# Minibinder mutations against a Cardiobacterium hominis DUF4189 protein

The target is a DUF4189 domain-containing protein from Cardiobacterium hominis.

Target sequence: MKKTFLTFLTLASGTAIACPGQFDPASGTCTFQGNNGELVQYQEAPPQGYGSSAYQEPPPPQIQYYEVGYAAIAVNDSNSNLHWTVNANSPEEARKEVLASCQQKDGAGAACTVVFGTHEEYFSVTQGQKDGRTTFFFADGTLSFERSMADCQAAGMSDCEDVVIEGQPRRFL

Starting binder: MEVERAATIWIRVPKTGITYIYLAQLDKDGEIYTYEIAVERDGKLRPDPRPRPGDVRPEHAELLRNLVRYIFSQ

Structure prediction before any mutation:
């Protein structure tokens, strides 16, 4: 897993605004490049709650309904390597695809086991250590990466680390 | 929930030219909620008609977590 983080530069000479990149005082925006080459901009905005009376009436709905496929995760029991696949047409296909991927990448005859499957758009895996044993925590759906981390920490694991954060392609209807 | 601070975050992916637009909110209990509110592609803005806290593309999750913590720590 690539361990990449944003390095924030703080201006120390009494400047009021800290920005990890280029600050435009006319617009109040900060712009920088992410570790994967993304162009990132942000601007602090007035606070707004859900259902605020200041909420603008939405435009007429132009909802694009969508669905997602099936995903599955396999582990190689010999080395704790994780493999996953997304966008399969059934749970059975997802399981077959992820086992094939595990065997292909880790070698024929690898001790591959399917450990998770989902029809949700998002899923995550957090790894933790206890008594020298690696344990995986899985979550799917909205906030999956926060729930898998919270479950790892709540189980009293040491060294909780996100090892998979994944999303499925949208199939617009 | 009562929102104390908020930030709008644009993430433009150079390979696809798609811009993902996020809203981050800090409530009075110190909880942070980050979610996609729109996507821009080819000059067309497609607002999410029902944005939900935690609707974050997985490829942006670490970046957003770090950035939002930085923004609201000031």
């Amino acid at each position: 897993m690539k361990k990449t983080f944003l390095t924030f530069l703080t201006l120390a000479s009494g400047t009021a605004i800290a920005c990890p990149g280029q600050f435009d005082p006319a617009s109040g925006t900060c712009t920088f490049q992410g570790n994967n080459g993304e162009l990132v901009q942000y601007q602090e905005a007035p606070p707004q709650g859900y259902g605020s009376s200041a909420y603008q009436e939405p435009p007429p709905p132009q909802i694009q309904y969508y669905e997602v496929g099936y995903a599955a995760i396999a582990v190689n029991d010999s080395n704790s390597n994780l493999h996953w696949t997304v966008n399969a047409n059934s749970p059975e296909e997802a399981r077959k695809e992820v086992l094939a991927s595990c065997q292909q990448k880790d070698g024929a005859g690898a001790a591959c086991t399917v450990v998770f499957g989902t029809h949700e758009e998002y899923f995550s895996v957090t790894q933790g250590q206890k008594d020298g044993r690696t344990t995986f925590f899985f979550a799917d759906g909205t906030l999956s990466f926060e729930r898998s981390m919270a479950d790892c920490q709540a189980a009293g694991m040491s060294d909780c680390e996100d090892v998979v954060i994944e999303g499925q392609p949208r199939r617009f209807l | 929930m009562e929102v104390e601070r908020a930030a709008t975050i644009w993430i433009r992916v150079p390979k696809t030219g798609i811009t993902y637009i996020y809203l981050a909110q800090l409530d009075k209990d110190g909880e942070i909620y980050t979610y996609e509110i729109a996507v821009e592609r080819d000059g067309k803005l497609r607002p999410d008609p029902r944005p939900r806290p935690g609707d974050v593309r997985p490829e942006h999750a670490e970046l957003l977590r770090n950035l939002v913590r930085y923004i609201f720590s000031q």

Every structure here, and every verdict on whether a mutation helps, harms or preserves binding, comes from computation rather than measurement.

## Trial 1: p.Arg46Glu and p.Glu62Lys

Together, p.Arg46Glu and p.Glu62Lys are predicted to be neutral. Binder position 46, on the fourth strand, has no lasting target contact with either charge. Helix position 62 goes from grazing the target's Lys2 to grazing its Asp162, as the binder shifts. Both charges may be too peripheral to matter, and the starting design remains the template.

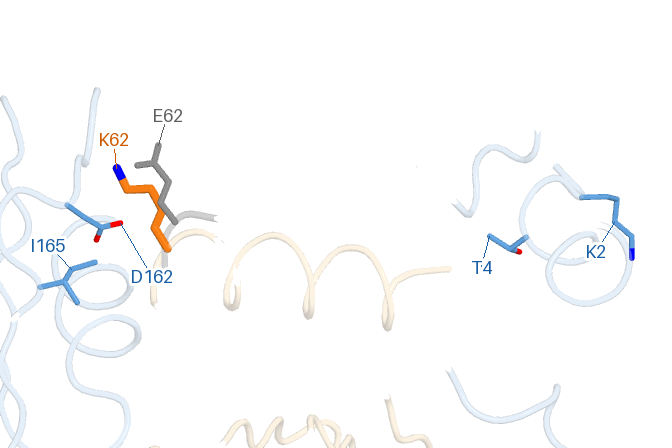
The p.Glu62Lys site with target Lys2 and Asp162, showing the old side chain in gray, the new in orange and target residues in blue. Throughout, dashed lines are the polar contacts of just the one model drawn; the discussion ignores those that don't recur across predictions.

## Trial 2: p.Leu23Arg

With p.Leu23Arg, the binder scores above the template. Leu23, on the second strand, has no steady contact, whereas arginine hydrogen-bonds to the backbone of target Pro46 and Pro47. Proline-rich loops offer carbonyls but few donors, so a long donor side chain plausibly suits this one. Binder Tyr70 loses its bond to the target's Cys19 backbone in the shifted pose. The mutation joins the template.

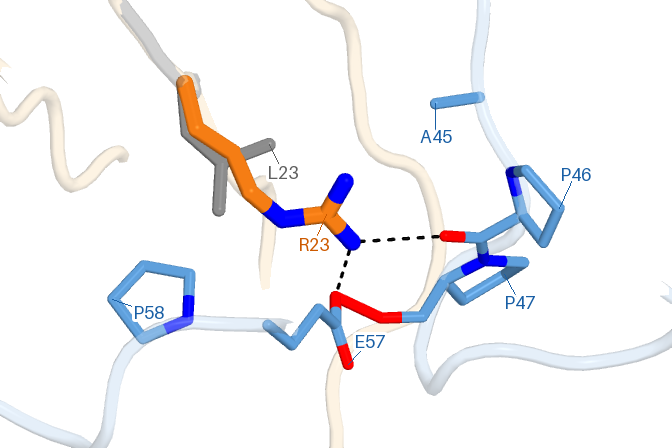
The p.Leu23Arg site with target Pro46 and Pro47, the old binder overlaid on the new pose.

## Trial 3: p.Ala7Ile and p.Tyr70Trp

Combining p.Ala7Ile with p.Tyr70Trp is predicted to be beneficial. On the first strand, Ala7 only brushes the target, while isoleucine rests against target Gln43 and Glu44. In the helix, Tyr70 lies on target Ala18 and Pro20, and the broader tryptophan also covers Cys19. Added buried surface may outweigh the bond that binder Arg23 loses to target Pro47, though neither mutation can be credited alone. Both are carried forward.

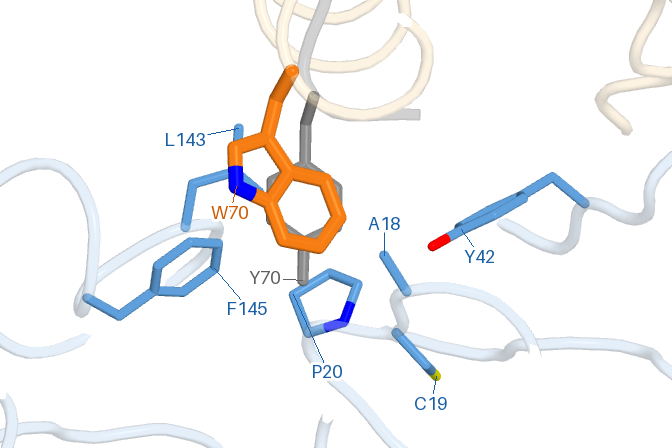
The p.Tyr70Trp site with target Ala18, Cys19 and Pro20, the old binder overlaid on the new pose.

## Trial 4: p.Ile9Val and p.Arg12Leu

The variant carrying p.Ile9Val and p.Arg12Leu scores far below the template. Both sites lie on the first strand, where Ile9 packs against target Tyr42 and Arg12 pairs backbone to backbone with target Leu39. The variant cannot be placed reliably on the target, so the trial cannot separate the lost methyl group from the lost charge. Neither mutation is kept.

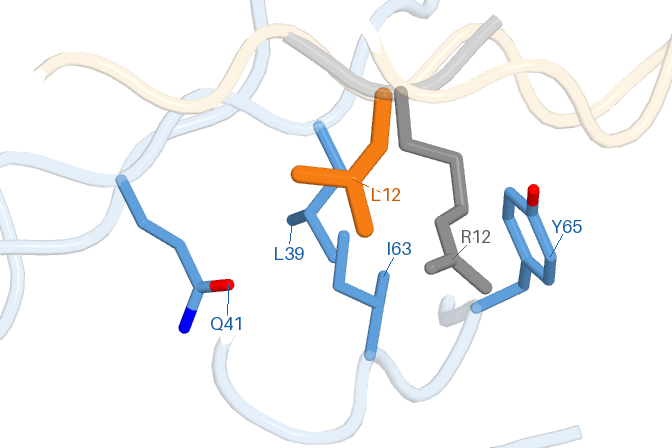
The p.Arg12Leu variant overlaid on the earlier pose, with target Leu39, Gln41, Ile63 and Tyr65.

## Trial 5: p.Leu67Met and p.Ile71Val

Jointly, p.Leu67Met and p.Ile71Val are predicted to be strongly deleterious. The template's helix sets Leu67 against target Phe32 and Tyr42, and Ile71 against the same tyrosine. A more flexible side chain beside a shorter one could loosen this hydrophobic cluster, but no trustworthy pose emerges to test that idea. The template stands.

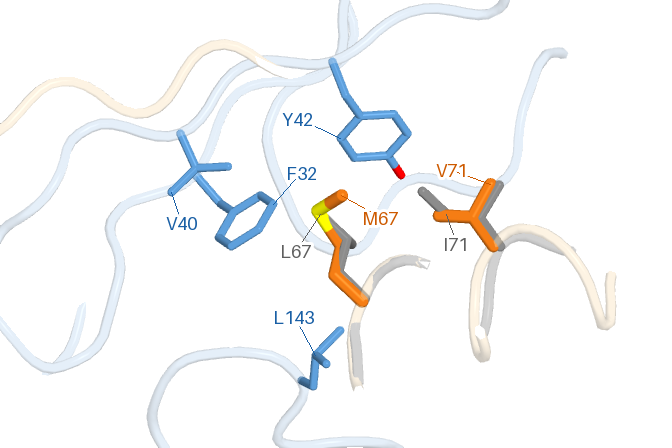
The p.Leu67Met and p.Ile71Val variant overlaid on the earlier pose, with target Phe32, Val40 and Tyr42.

## Trial 6: p.Thr8Leu and p.Pro51Glu

Introducing p.Thr8Leu with p.Pro51Glu gives a design that scores far below the template, with an uncertain binding mode. Binder Thr8 pairs with the backbone of target Gln43, while Pro51 sits in a binder loop without steady target contact. Losing a strand-favoring threonine or a loop-stiffening proline might be responsible. Both mutations are dropped.

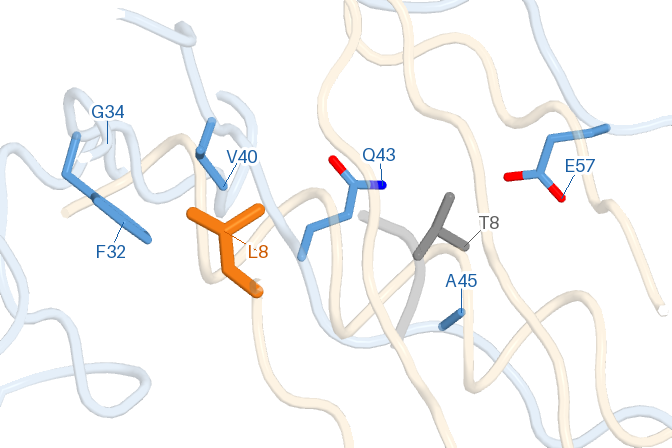
The p.Thr8Leu variant overlaid on the earlier pose, with target Gln43, Ala45 and Glu57.

## Trial 7: p.Tyr35Phe

The p.Tyr35Phe mutation is predicted to be beneficial. Either ring, on the binder's third strand, packs against target Tyr50, so the hydroxyl appears dispensable. The gain may come from the accompanying shift: binder Val3 gains a backbone hydrogen bond to target Gln48, and binder Thr8 and Arg12 settle against target Pro58 and Leu39, respectively. Binder Leu63 leaves target Val40. This variant becomes the template.

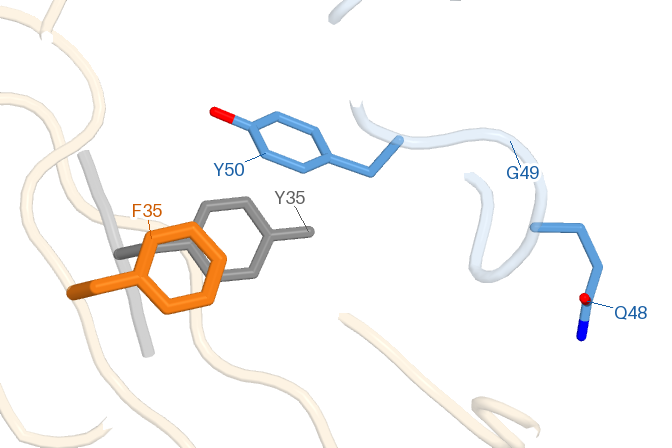
The p.Tyr35Phe site with target Gln48, Gly49 and Tyr50.

## Trial 8: p.Ile9Leu

On its own, p.Ile9Leu scores far below the template. Leucine still meets target Tyr42, but the binder moves, and its Val3, Thr8 and Arg12 lose hydrogen bonds to target Gln48, Glu57 and Gln41, respectively. Since the valine variant also fares badly, albeit with a second mutation, the site may need both isoleucine's beta branch and its length. Ile9 stays.

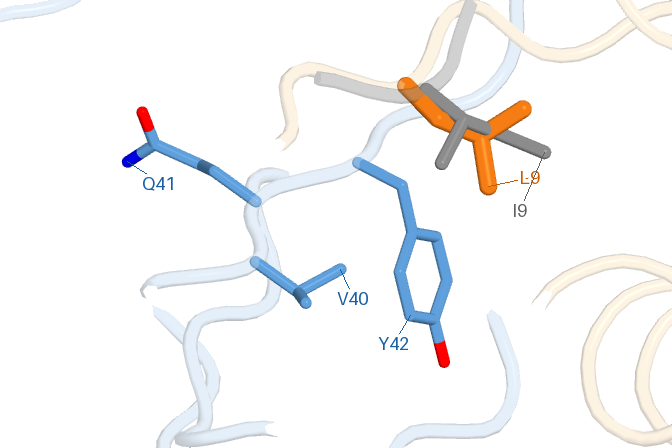
The p.Ile9Leu site with target Val40, Gln41 and Tyr42.

## Trial 9: p.Arg12Asp

A strongly deleterious effect is predicted for p.Arg12Asp. In this template, Arg12 lies along target Leu39, Ile63 and Tyr65 and hydrogen-bonds to target Gln41 and the Pro61 backbone. Aspartate preserves the strand pairing and some packing, but loses Tyr65 and both of those bonds, and contacts further along the strand also go. Reach and hydrogen-bond donation probably matter, and the earlier leucine falls short on both too. Arginine is retained.

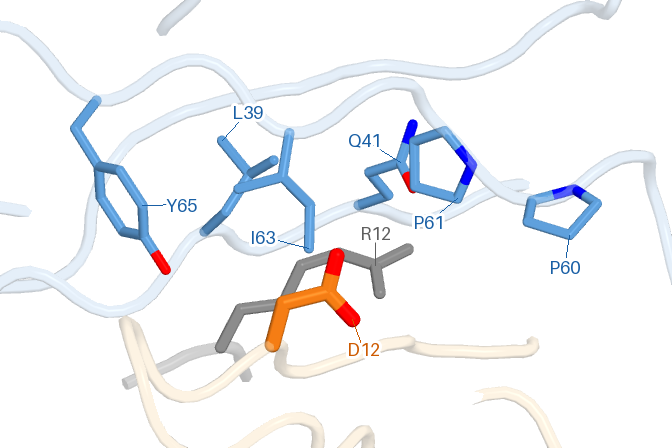
The p.Arg12Asp site with target Leu39, Gln41, Pro61, Ile63 and Tyr65.

## Trial 10: p.Arg50Tyr

The p.Arg50Tyr variant scores below the template and is set aside. Neither side chain in this binder loop touches the target steadily, so contacts do not explain the drop.

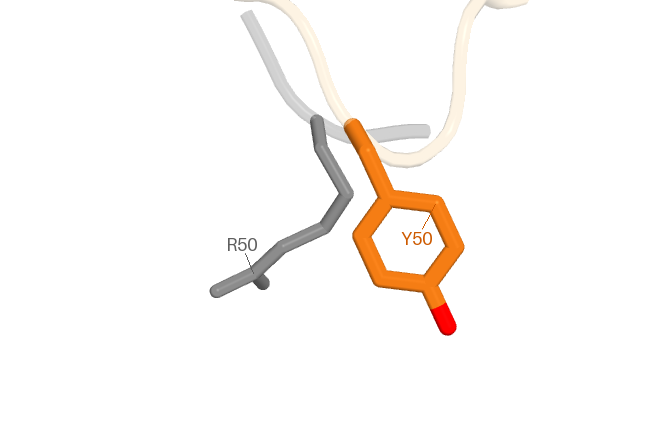
The p.Arg50Tyr site, with no target residue near enough to draw.

## Trial 11: p.Glu4Met

The prediction for p.Glu4Met is strongly deleterious. Glu4, at the start of the first strand, only skims target Pro47, and methionine makes no steady contact. The pose shifts, costing binder Val3 and Thr8 their bonds to target Gln48 and Glu57, and binder Trp10 its packing on target Pro60. The effect seems indirect, and the template is unchanged.

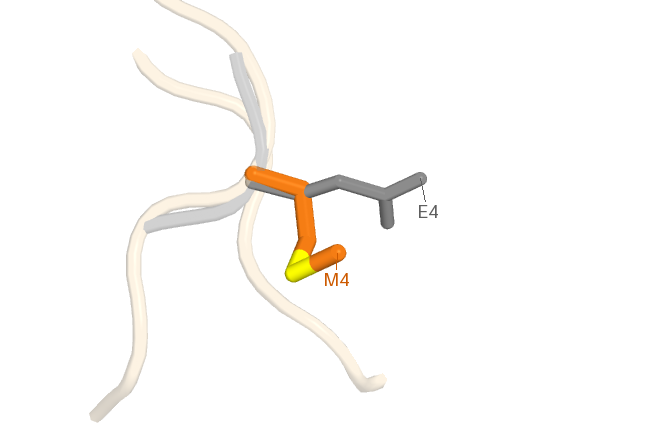
The p.Glu4Met site, the old binder overlaid on the new pose, with no target residue near enough to draw.

## Trial 12: p.Ile7Val and p.Phe35His

Paired, p.Ile7Val and p.Phe35His score far below the template. The shorter Val7 keeps target Glu44 but loses Gln43, while the more polar His35 leaves target Tyr50 for Thr142. In the shifted pose, binder Arg50 forms a salt bridge with target Glu121, but binder Val3 and Ala6 lose contacts with the target's Ala45–Gln48 stretch. The new bridge apparently cannot compensate. Either mutation could be the cause, and neither is adopted.

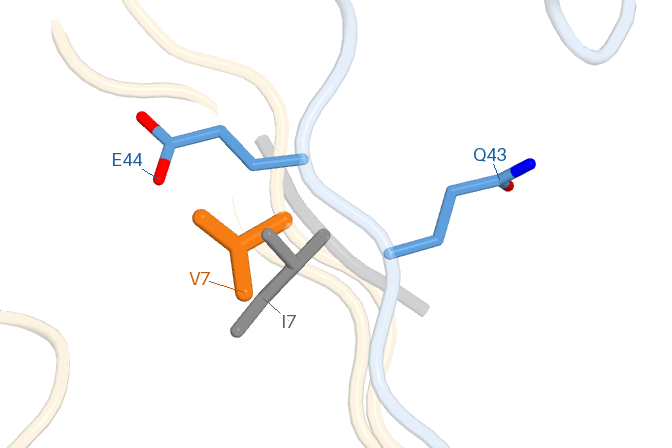
The p.Ile7Val site with target Gln43 and Glu44, the old binder overlaid on the new pose.

## Trial 13: p.Leu67Ile

The p.Leu67Ile mutation is predicted to be neutral. Leucine in this template touches target Pro20, Phe32 and Tyr42, whereas isoleucine keeps only Phe32. Nearby, binder Leu63 moves from target Phe32 to Gly34. The helix seems to tolerate some hydrophobic repacking here, but the template keeps leucine.

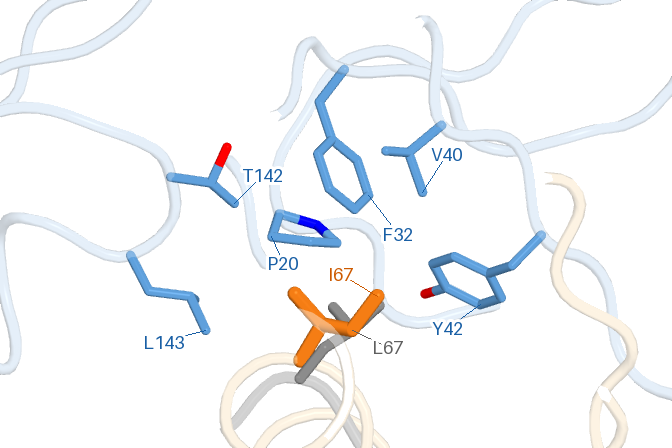
The p.Leu67Ile site with target Pro20, Phe32 and Tyr42.

## Trial 14: p.Gln25Lys

With p.Gln25Lys, the design scores far below the template. Gln25, on the second strand, makes only a glancing contact with target Tyr50. Lysine forms a salt bridge with target Glu57, but in a different pose, which suggests that the ion pair comes at the expense of a better overall fit. Glutamine stays.

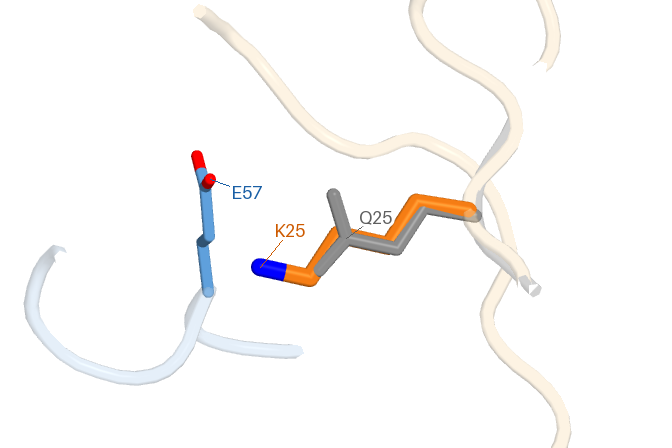
The p.Gln25Lys site with target Glu57, the old binder overlaid on the new pose.

## Trial 15: p.Glu4Arg

Reversing a charge with p.Glu4Arg is predicted to be deleterious, though less so than methionine at this position. Arginine grazes target Pro47 as glutamate does, while binder Thr8 and Arg12 lose their packing on target Pro58 and Tyr65, respectively. Both replacements remove a negative charge, but local contacts do not show why that would matter. Glu4 is retained.

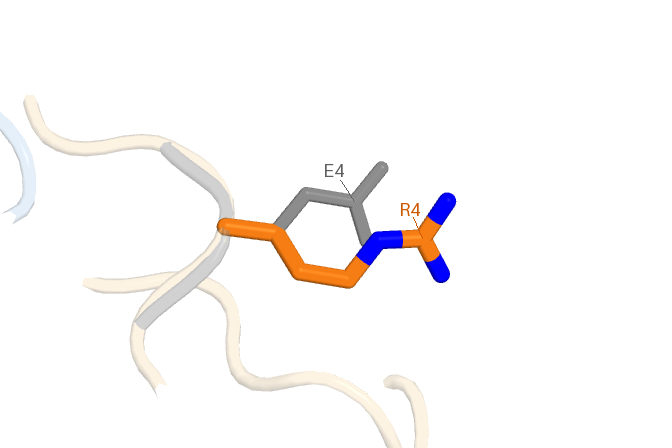
The p.Glu4Arg site, the old binder overlaid on the new pose, with no target residue near enough to draw.

## The final design

The best design is the template from trial 7, carrying p.Ala7Ile, p.Leu23Arg, p.Tyr35Phe and p.Tyr70Trp. It scores far above the starting binder, and its interface is predicted with confidence.

Final binder: MEVERAITIWIRVPKTGITYIYRAQLDKDGEIYTFEIAVERDGKLRPDPRPRPGDVRPEHAELLRNLVRWIFSQ

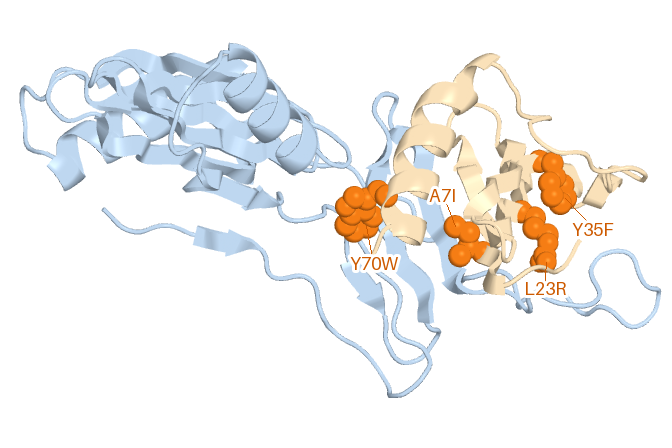
The final complex, with the target in pale blue, the binder in pale orange and the mutated side chains as orange spheres.

## What the predictions favor

The modelled interface centers on strand pairing, with binder Ala6, Thr8, Trp10 and Arg12 bonded to the backbone of target Ala45, Gln43, Gln41 and Leu39, respectively. Along this binder strand, the predictions favor isoleucine at position 9 against target Tyr42 and a long hydrogen-bond donor, arginine, at 12. Isoleucine at 7 has support only from paired mutations.

At the target's proline-rich loop, they favor Arg23 reaching the backbone of target Pro46 and Pro47, and a nonpolar ring, Phe35, against target Tyr50. The binder helix supplies branched hydrophobic residues at 67 and 71 for target Phe32 and Tyr42. Its Trp70, also introduced in a pair, spans target Ala18–Pro20, Leu143, Phe145 and Glu146.

The predictions argue against reshaping binder Ile9, shortening Arg12 or accepting a salt bridge that displaces the pose. They also caution against treating binder Glu4 and Arg50 as free positions, despite how little either touches the target.